# An antibody Fv against a Ralstonia mannitolilytica transcriptional regulator

The target, a transcriptional regulator from Ralstonia mannitolilytica or possibly one domain of it: MVDFMRRITSLLSIEQQCLMFGKQCFMLVSMSKVDPQALEAIREAVEKVGGPSSLARLLMITPQMVTQWISEDEKRRRPVAAIHCPSIESATGISRKRLRPADWQRLWPELQEREGAAA

The starting antibody Fv: VH: QVQLQESGPGLVKPSQTLSLTCSFSGFSLSDLYTKVGWIRQPSGKGLEWLAHISWDDSKSYNPSLKSRLTISKDTSKNQVSLKITSVTAADTAVYFCARRGISKSRLKDWGQGTLVTVSS VL: DIQMTQSTSSLSASVGDRVTITCRASQDIDGYLSWYQQKPGKAVKLLIYYANRLQSGVPSRFSGSGSGTDYTLTISSLQQEDFATYFCLQLHSKPLTFGQGTKLEIK

Here is the predicted structure of the unmutated complex.
């Protein structure tokens, strides 16, 4: 049972893992409302590298995952996964703070310290 | 490197149909979420959006002019065309084509414009 | 339709001046506003998109700000080449609508 739970957990996104392990991790309150700033940021990143297939190749993921990030269909749209944001920034110059405007401080607290020191 | 260029008749008589062509390179209208549209500017006046056509063949028109406008595309030739019927002197303007890409917050690429004069 | 108003049609300034041009939308446009530069005989040039993002290749003396209905383009130190007409454009809703333009002239 424990090994089976670990296999299922390792195949799931952080959001899916939160839904499985209780209300404290229940992050998905409203379906599909991606922050407009984040949506424009990932669309700029995709445009800069020449399309969804180009970014997918750079990140070694499927083009379908990228097209979900930029989708005009709110039901199919997904937020950019946090694990990919540093690589997107490295490849495109589009800041991970723009890609995750609501939670970048929690995800990358070192950027908050650097920002305070550099000011 | 994206380029757009407008071509048109230069001079059109009143009541005739104005036909414009936008030829472009460096992108395709089959590229996801790409749109090509038309904007005009009468002499000494502001810019007016006319229409756009999208990668999925959907079309949008300025409601104030919709009855006189027809937009079409030829993806294999990298061309977008606009027709304006029943022209008057009020249709005298510089006509631009512009690209809207995956980002919805800008018209990133513009042609240089082509002057069309409506006169007898 | 969303109306875009640039209250100043013409503005005189000198090289080195700080210049501010404003644009007001008739309703909230959620930052879907861009700024363009137009010179006679040249292609329209994008400066600022999504209210405050600087387009690649545009000098850093250009900046944008604002939210909701009120938006501003700022040129921090005016250069000789900046004398032109400036337009805002809202991309929130169709039909896309432009401000009337502000002609920036040398004093």
């Amino acid at each position: 049972m424990v090994d089976f739970m670990r296999r299922i957990t390792s195949l799931l996104s952080i959001e899916q893992q939160c839904l499985m392990f209780g209300k404290q991790c229940f992050m998905l309150v409203s379906m599909s409302k991606v922050d407009p700033q984040a949506l424009e940021a990932i669309r700029e990143a995709v445009e800069k590298v020449g399309g969804p297939s180009s970014l997918a190749r750079l990140l070694m993921i499927t083009p379908q995952m990228v097209t979900q990030w930029i989708s005009e269909d709110e039901k199919r749209r997904r937020p950019v996964a946090a694990i990919h944001c540093p690589s997107i920034e490295s490849a495109t110059g589009i800041s991970r703070k723009r890609l995750r405007p609501a939670d970048w401080q929690r995800l990358w607290p070192e950027l908050q310290e650097r920002e305070g020191a550099a000011a | 490197q994206v380029q757009l260029q407008e071509s048109g008749p230069g001079l059109v008589k009143p009541s005739q149909t104005l036909s414009l062509t936008c030829s472009f390179s460096g992108f395709s209208l089959s590229d996801l979420y790409t749109k090509v549209g038309w904007i005009r500017q009468p002499s000494g006046k502001g810019l007016e959006w006319l229409a756009h056509i999208s990668w999925d063949d959907s079309k949008s028109y300025n409601p104030s002019l919709k009855s006189r406008l027809t937009i079409s595309k030829d993806t294999s030739k990298n061309q977008v065309s606009l027709k304006i019927t029943s022209v008057t002197a009020a249709d005298t303007a510089v006509y631009f084509c512009a690209r809207r890409g995956i980002s919805k917050s800008r018209l990133k690429d513009w042609g240089q414009g082509t002057l069309v004069t409506v006169s007898s | 339709d969303i109306q875009m108003t640039q209250s100043t049609s013409s503005l005189s300034a000198s090289v080195g001046d700080r210049v501010t041009i404003t644009c007001r939308a008739s309703q909230d446009i959620d930052g879907y506003l861009s700024w363009y530069q137009q010179k006679p005989g040249k292609a329209v040039k994008l400066l600022i998109y999504y209210a405050n993002r600087l387009q690649s290749g545009v000098p850093s003396r250009f900046s944008g700000s604002g939210s909701g209905t009120d938006y501003t383009l700022t040129i921090s130190s005016l250069q000789q080449e900046d004398f032109a007409t400036y337009f805002c454009l809202q991309l929130h809703s169709k039909p896309l609508t432009f401000g009337q333009g502000t002609k920036l002239e040398i004093k």

The site centres on a target helix bearing Gln37, Glu40, Arg43, Glu44 and Glu47, which faces heavy CDR-H3 and light CDR-L2. Heavy CDR-H1 meets the target's Ile70 and the loop residues Ser71 and Glu72, while the light chain also reaches its Arg98.

Nothing here was tested in a laboratory: all structures and effects on binding are computed. Numbering runs sequentially along each chain, not by an antibody scheme. Binder residues are marked heavy or light, and unmarked residues are the target's. Each variant is compared with the template, the best design up to that point.

## CDR-H3 and the loops beside it

Heavy Gly101 grazes Glu47, heavy Ser103 hydrogen-bonds to Glu40, and light Arg53 rests against the like-charged Arg98. What follows from changing heavy Gly101 to Ala, heavy Ser103 to Thr and light Arg53 to Ile?

The variant is predicted to diminish binding sharply. The model cannot place it reliably, so no contact or single change explains the loss.

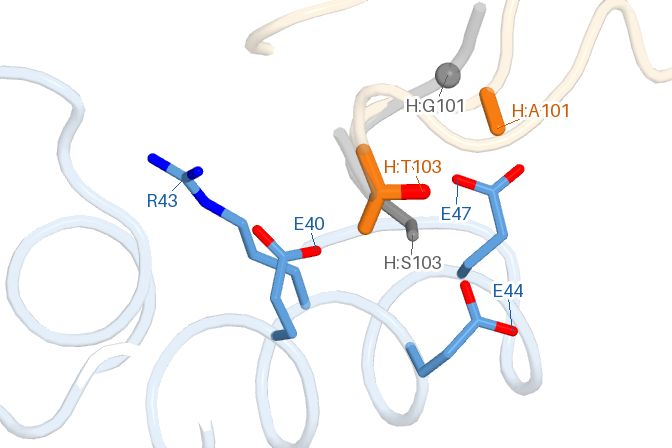
Heavy Ser103 to Thr and Gly101 to Ala near Glu40, Arg43, Glu44 and Glu47, with old side chains gray, new ones orange and target residues blue. These views use one predicted model apiece and draw its polar contacts as dashes; a bond that most other predictions lack is treated as absent in the text.

Heavy Lys35 forms a salt bridge with Glu72, and light Tyr32 brushes Pro36. How do heavy Lys35 to Arg and light Tyr32 to Phe fare?

Together they are predicted to boost binding, and both enter the template. Heavy Arg35 keeps the bridge, while light Phe32 packs against Glu40. Arginine's broad charged group may suit the carboxylate, and losing a hydroxyl may let the ring settle, but their contributions are not separated.

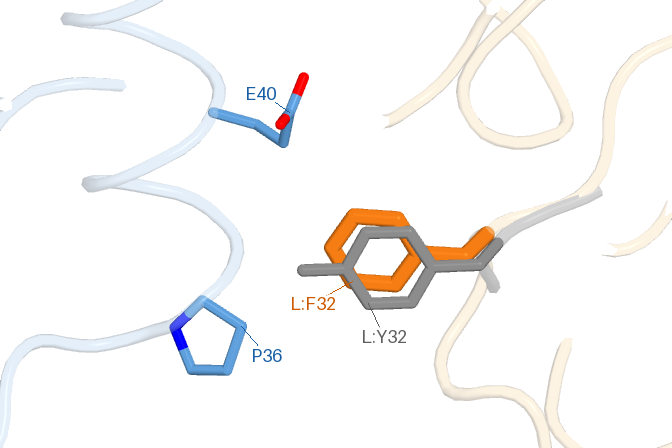
Light Tyr32 to Phe, with Pro36 and Glu40.

Heavy Tyr33 lies across Ile70, Ser71 and Glu72, hydrogen-bonding to the Glu72 backbone. Heavy Ser103 bonds to Glu40 and, through its backbone, Glu47; light Phe32 touches Glu40. What about heavy Tyr33 to Asn, heavy Ser103 to Leu and light Phe32 to Tyr?

This set is predicted to be strongly deleterious. No dependable pose emerges, so the loss of the heavy-chain ring and serine hydroxyl is only a possible cause.

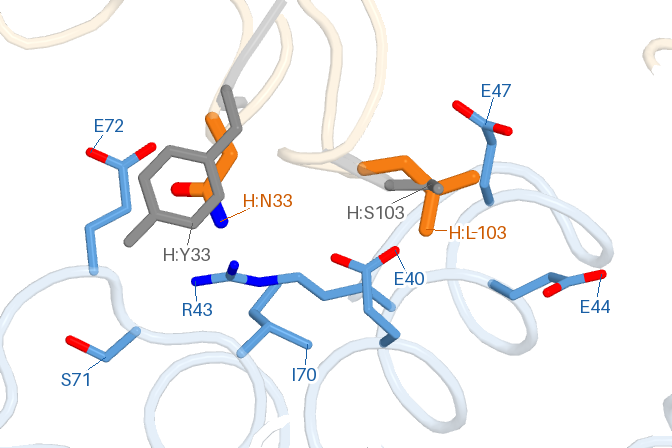
Heavy Ser103 to Leu and Tyr33 to Asn, with Glu40, Glu47, Ile70 and Glu72.

Heavy Arg35 pairs with Glu72, and light Arg53 leans on Arg98. What happens with heavy Arg35 to Lys and light Arg53 to Lys?

The pair is predicted to diminish binding. Both lysines keep the same contacts and heavy Leu32 gains Pro52, but heavy Ser103 loses its backbone bond to Glu47. Charge is unchanged, so side-chain shape may matter at one position or both.

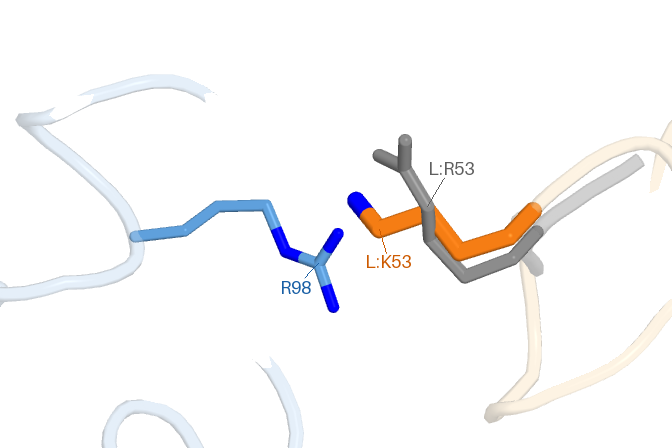
Light Arg53 to Lys, with Arg98.

Heavy Lys104 bonds to Glu40 through its backbone and lies against Arg43, another positive residue; light Phe32 packs against Glu40. What do heavy Lys104 to Tyr and light Phe32 to Tyr bring?

They are predicted to be deleterious. Heavy Tyr104 packs against and hydrogen-bonds to Arg43, and light Tyr32 shifts to Pro36. However, the backbone bonds from heavy position 104 to Glu40 and heavy Ser103 to Glu47 disappear, perhaps outweighing the relief of repulsion.

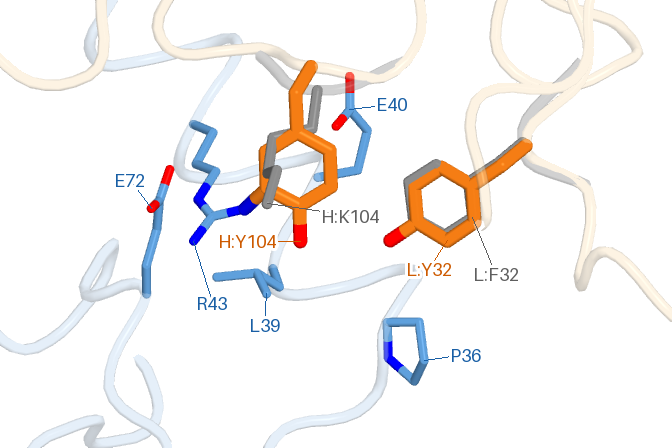
Heavy Lys104 to Tyr and light Phe32 to Tyr, with Pro36, Glu40 and Arg43.

Heavy Gly101 makes only glancing contact with Glu47. What is the effect of heavy Gly101 to Leu?

It is predicted to diminish binding, although the leucine packs against Glu47 and heavy Ile102 reaches Ile70. A greasy side chain is a poor partner for a carboxylate, and the loop may need glycine's flexibility.

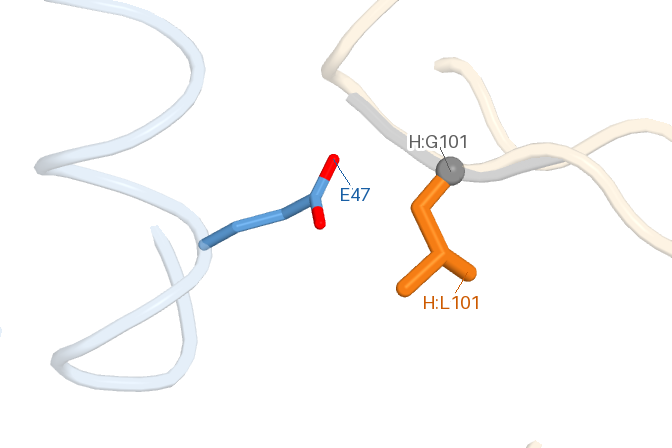
Heavy Gly101 to Leu, with Glu47.

## The contacts around Glu72 and Glu44

Heavy Tyr33 covers Ile70, Ser71 and Glu72 and bonds to the Glu72 backbone. How does heavy Tyr33 to Leu compare?

A large drop in binding is predicted. Leucine retains Ile70 and Glu72 but loses Ser71 and the hydrogen bond, and heavy Ser103 releases Glu47. New packing of heavy Leu32 against Thr67 and Ile70 does not compensate, suggesting that this patch prefers a broad, flat ring.

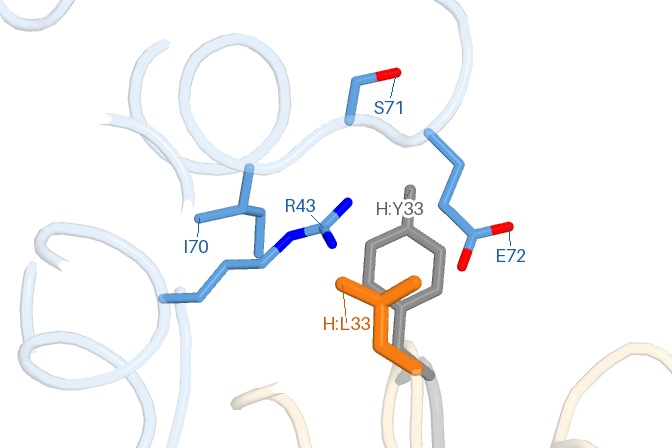
Heavy Tyr33 to Leu, with Ile70, Ser71 and Glu72.

Light Tyr49, a framework residue, packs against and hydrogen-bonds to Glu44. What does light Tyr49 to His do?

The change is predicted to be beneficial and joins the template. Histidine keeps the packing without the hydrogen bond, and light Arg53 gains a salt bridge to Glu44. The smaller ring may give its neighbour room to approach the acid.

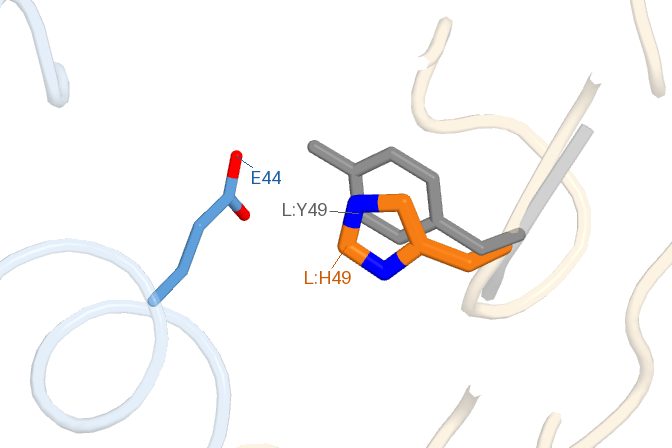
Light Tyr49 to His, with Glu44.

Light Asp30, in CDR-L1, just skims Pro36. What comes of light Asp30 to Ser?

It is predicted to be neutral, and the template stays as it is. Serine makes no lasting contact, so this peripheral position probably contributes little.

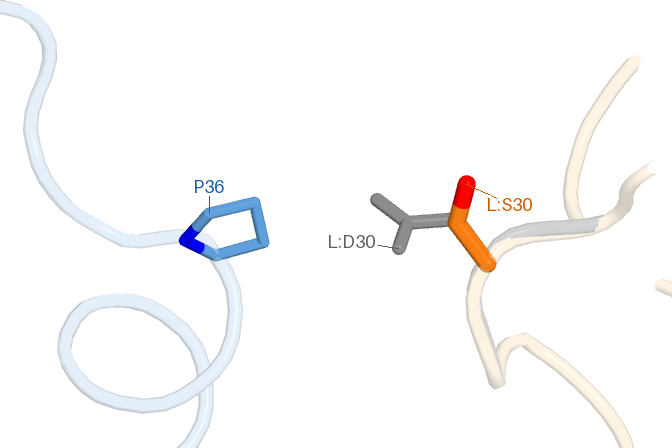
Light Asp30 to Ser, with Pro36.

Heavy Tyr33 still spans Ile70, Ser71 and the acidic Glu72, with its bond to that residue's backbone. What about heavy Tyr33 to Arg?

This is predicted to diminish binding greatly. Arginine forms no bridge to Glu72 and only grazes Thr67 and Ile70. Heavy Ile102 gains Val46, but light Arg53 loses its bridge to Glu44. As with leucine, the missing ring is the likely problem.

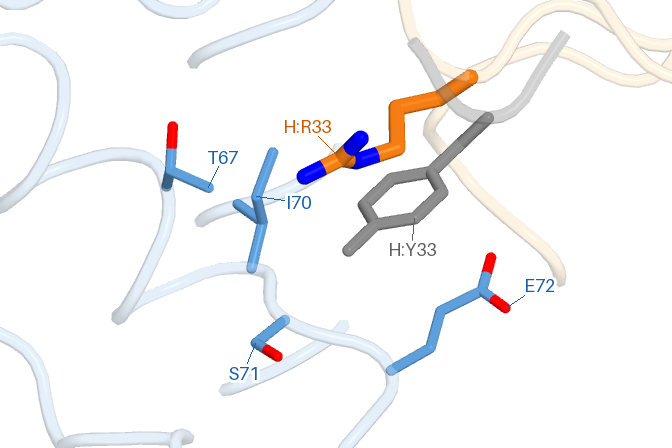
Heavy Tyr33 to Arg, with Thr67, Ile70, Ser71 and Glu72.

Heavy Trp55, in CDR-H2, brushes Glu72, and light His49 packs against Glu44. How do heavy Trp55 to His and light His49 to Tyr perform?

The combination is predicted to be deleterious. Heavy His55 has no stable contact. Light Tyr49 regains its hydrogen bond, but light Arg53 loses its bridge to Glu44 and light Tyr50 leaves Glu40. This fits the earlier preference for histidine, though the heavy change may contribute.

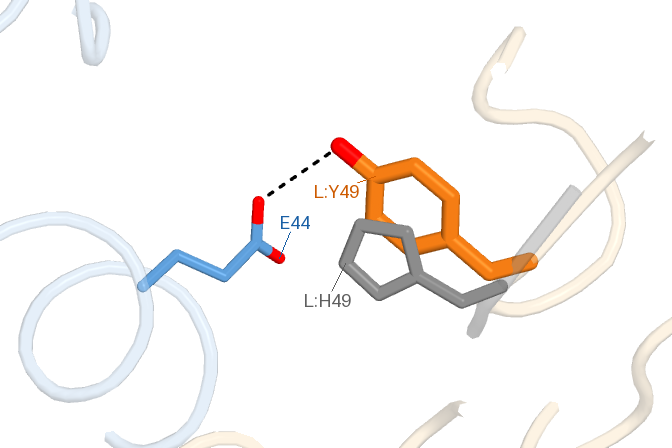
Light His49 to Tyr, with Glu44.

## Around Glu40

Heavy Ser105 hydrogen-bonds to Glu40. What follows from heavy Ser105 to His?

The variant is predicted to be severely deleterious. Histidine packs against Glu40 and Glu44 without that bond. Heavy Ser103 also loses its bond to Glu40, heavy Lys104 leaves Arg43, and light His49 leaves Glu44. The ring probably crowds a spot suited to a small hydroxyl.

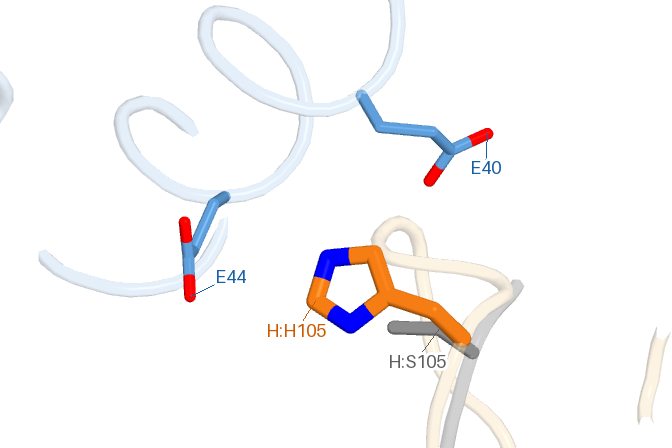
Heavy Ser105 to His, with Glu40 and Glu44.

Light Arg53 bridges to Glu44 while lying against the like-charged Arg98. What does light Arg53 to Trp do?

The prediction is neutral, and arginine is kept. Tryptophan packs against Gln37, Glu40, Ala41 and Arg98, and heavy Ser105 adds a backbone bond to Glu40. These gains and the removal of repulsion may roughly balance the lost bridge.

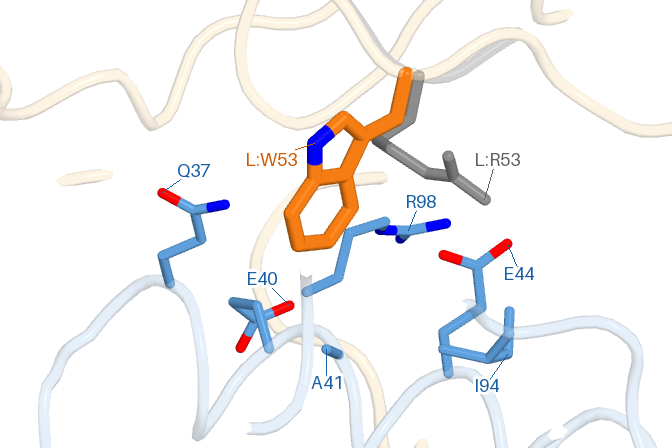
Light Arg53 to Trp, with Gln37, Glu40, Ala41, Glu44 and Arg98.

## CDR-H3 and CDR-H1 along the helix

Heavy Arg35 pairs with Glu72. Heavy Ile102 packs against Arg43 and Glu47, bonding to the latter through its backbone; heavy Lys104 touches Arg43 and makes a backbone bond to Glu40. What about heavy Arg35 to Lys, Ile102 to Pro and Lys104 to Ser?

These changes are predicted to diminish binding substantially. Heavy Lys35 keeps its bridge and heavy Ser104 adds a side-chain bond to Glu40. Heavy Pro102 still touches Glu47 but lacks a backbone NH to donate, a plausible cause. The Arg43 packing also goes, along with heavy Tyr33's hydrogen bond, light Phe32's packing and light Arg53's bridge.

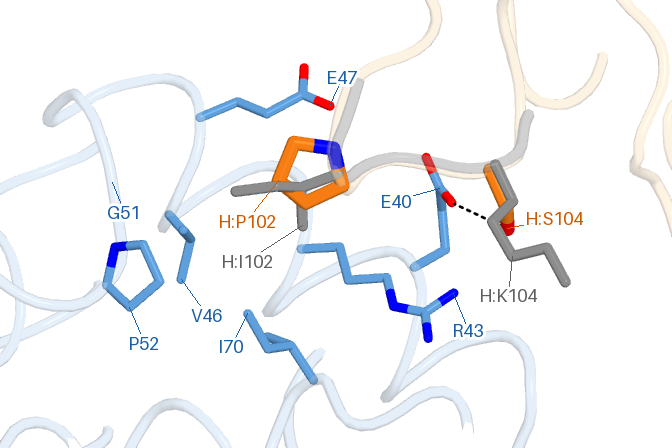
Heavy Ile102 to Pro and Lys104 to Ser, with Glu40, Arg43 and Glu47.

Heavy Thr34 has no regular target contact, heavy Ile102 meets Arg43 and Glu47, and light Asp30 skims Pro36. How do heavy Thr34 to Asn, heavy Ile102 to Tyr and light Asp30 to Ser fare?

The variant is predicted to boost binding, and all three changes are carried forward. Heavy Tyr102 keeps the backbone bond to Glu47 and spreads over Val46, Glu47, Gly51 and Pro52. Heavy Arg99 replaces heavy Arg106 as Glu47's salt-bridge partner, heavy Ser103 packs against Glu44, and heavy Ser105 adds a backbone bond to Glu40. Heavy Tyr33's hydrogen bond and light Phe32's packing are lost. Since heavy Asn34 and light Ser30 stay clear of the target, the new ring's nonpolar packing is a plausible explanation, though it is not tested alone.

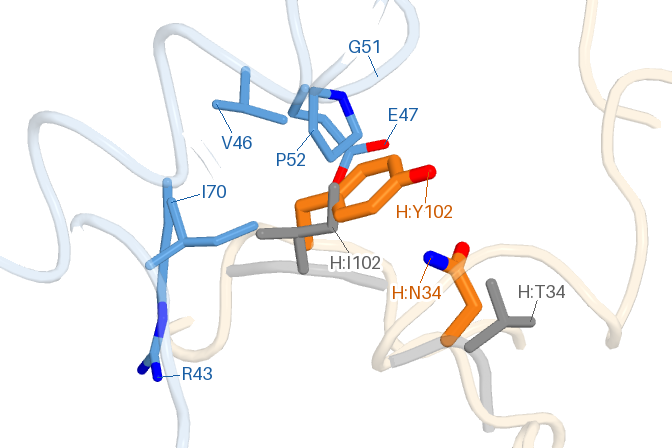
Heavy Ile102 to Tyr and Thr34 to Asn, with Val46, Glu47, Gly51 and Pro52.

Heavy Lys104 now bridges to Glu72 besides contacting Arg43 and Glu40. Heavy Ser105 bonds to Glu40 through both backbone and side chain, and light His49 touches Glu44. What do heavy Lys104 to Pro, heavy Ser105 to Thr and light His49 to Tyr bring?

The predicted effect is strongly deleterious. Heavy Pro104 only grazes Glu40 and Arg43 and loses the bridge, while heavy Thr105 keeps its side-chain bond and packing. Light Tyr49 bonds to Glu44 and heavy Tyr33 to Glu72 again, but neither changed CDR-H3 position retains its backbone bond to Glu40, which may be the greater cost.

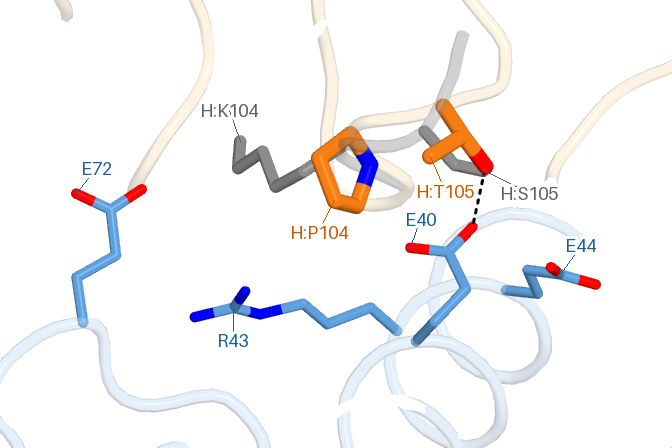
Heavy Lys104 to Pro and Ser105 to Thr, with Glu40, Arg43, Glu44 and Glu72.

Heavy Tyr33 covers Ile70 through Glu72, and heavy Tyr102 covers Val46, Glu47, Gly51 and Pro52. What happens with heavy Tyr33 to Arg and Tyr102 to Asp?

The pair is predicted to diminish binding drastically, and no trustworthy pose is found. The arginine already fared badly alone; aspartate may add repulsion from Glu47, but its share is unknown.

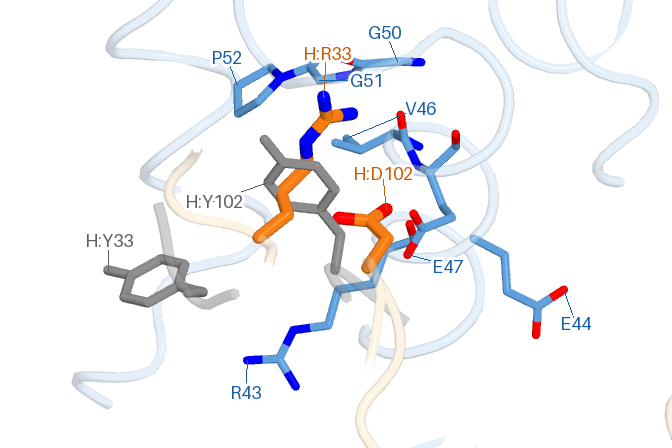
Heavy Tyr102 to Asp and Tyr33 to Arg, laid onto the template's pose, with Arg43, Val46, Glu47 and Pro52.

## The interface as a whole

The best design carries heavy Asn34, Arg35 and Tyr102 with light Ser30, Phe32 and His49. It has a confidently modelled interface and is predicted to bind far better than the start.

Its sequence: VH: QVQLQESGPGLVKPSQTLSLTCSFSGFSLSDLYNRVGWIRQPSGKGLEWLAHISWDDSKSYNPSLKSRLTISKDTSKNQVSLKITSVTAADTAVYFCARRGYSKSRLKDWGQGTLVTVSS VL: DIQMTQSTSSLSASVGDRVTITCRASQDISGFLSWYQQKPGKAVKLLIHYANRLQSGVPSRFSGSGSGTDYTLTISSLQQEDFATYFCLQLHSKPLTFGQGTKLEIK

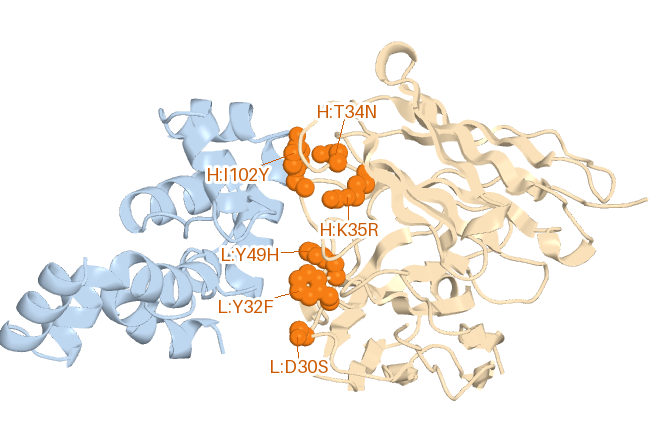
The whole final complex, with the target pale blue, the binder pale orange and side chains that differ from the start as orange spheres.

The predictions favor aromatic rings at heavy 33, over Ile70 to Glu72, and at heavy 102, over Val46, Glu47, Gly51 and Pro52, with firmer evidence for the former. Between them, the target's glutamates suit positive partners: heavy Arg35 and Lys104 for Glu72, and heavy Arg99 for Glu47. CDR-H3 does best with glycine at heavy 101, small serines at heavy 103 and 105, and backbone NH groups free to meet Glu40 and Glu47. Histidine is preferred to tyrosine at light 49 beside Glu44, while light 53 accepts arginine or tryptophan and light 30 matters little.

The predictions argue against leucine or arginine at heavy 33 and bulk at heavy 101 or 105. Proline at heavy 102 or 104 and an acid at heavy 102 also look risky, though these appear only alongside other changes.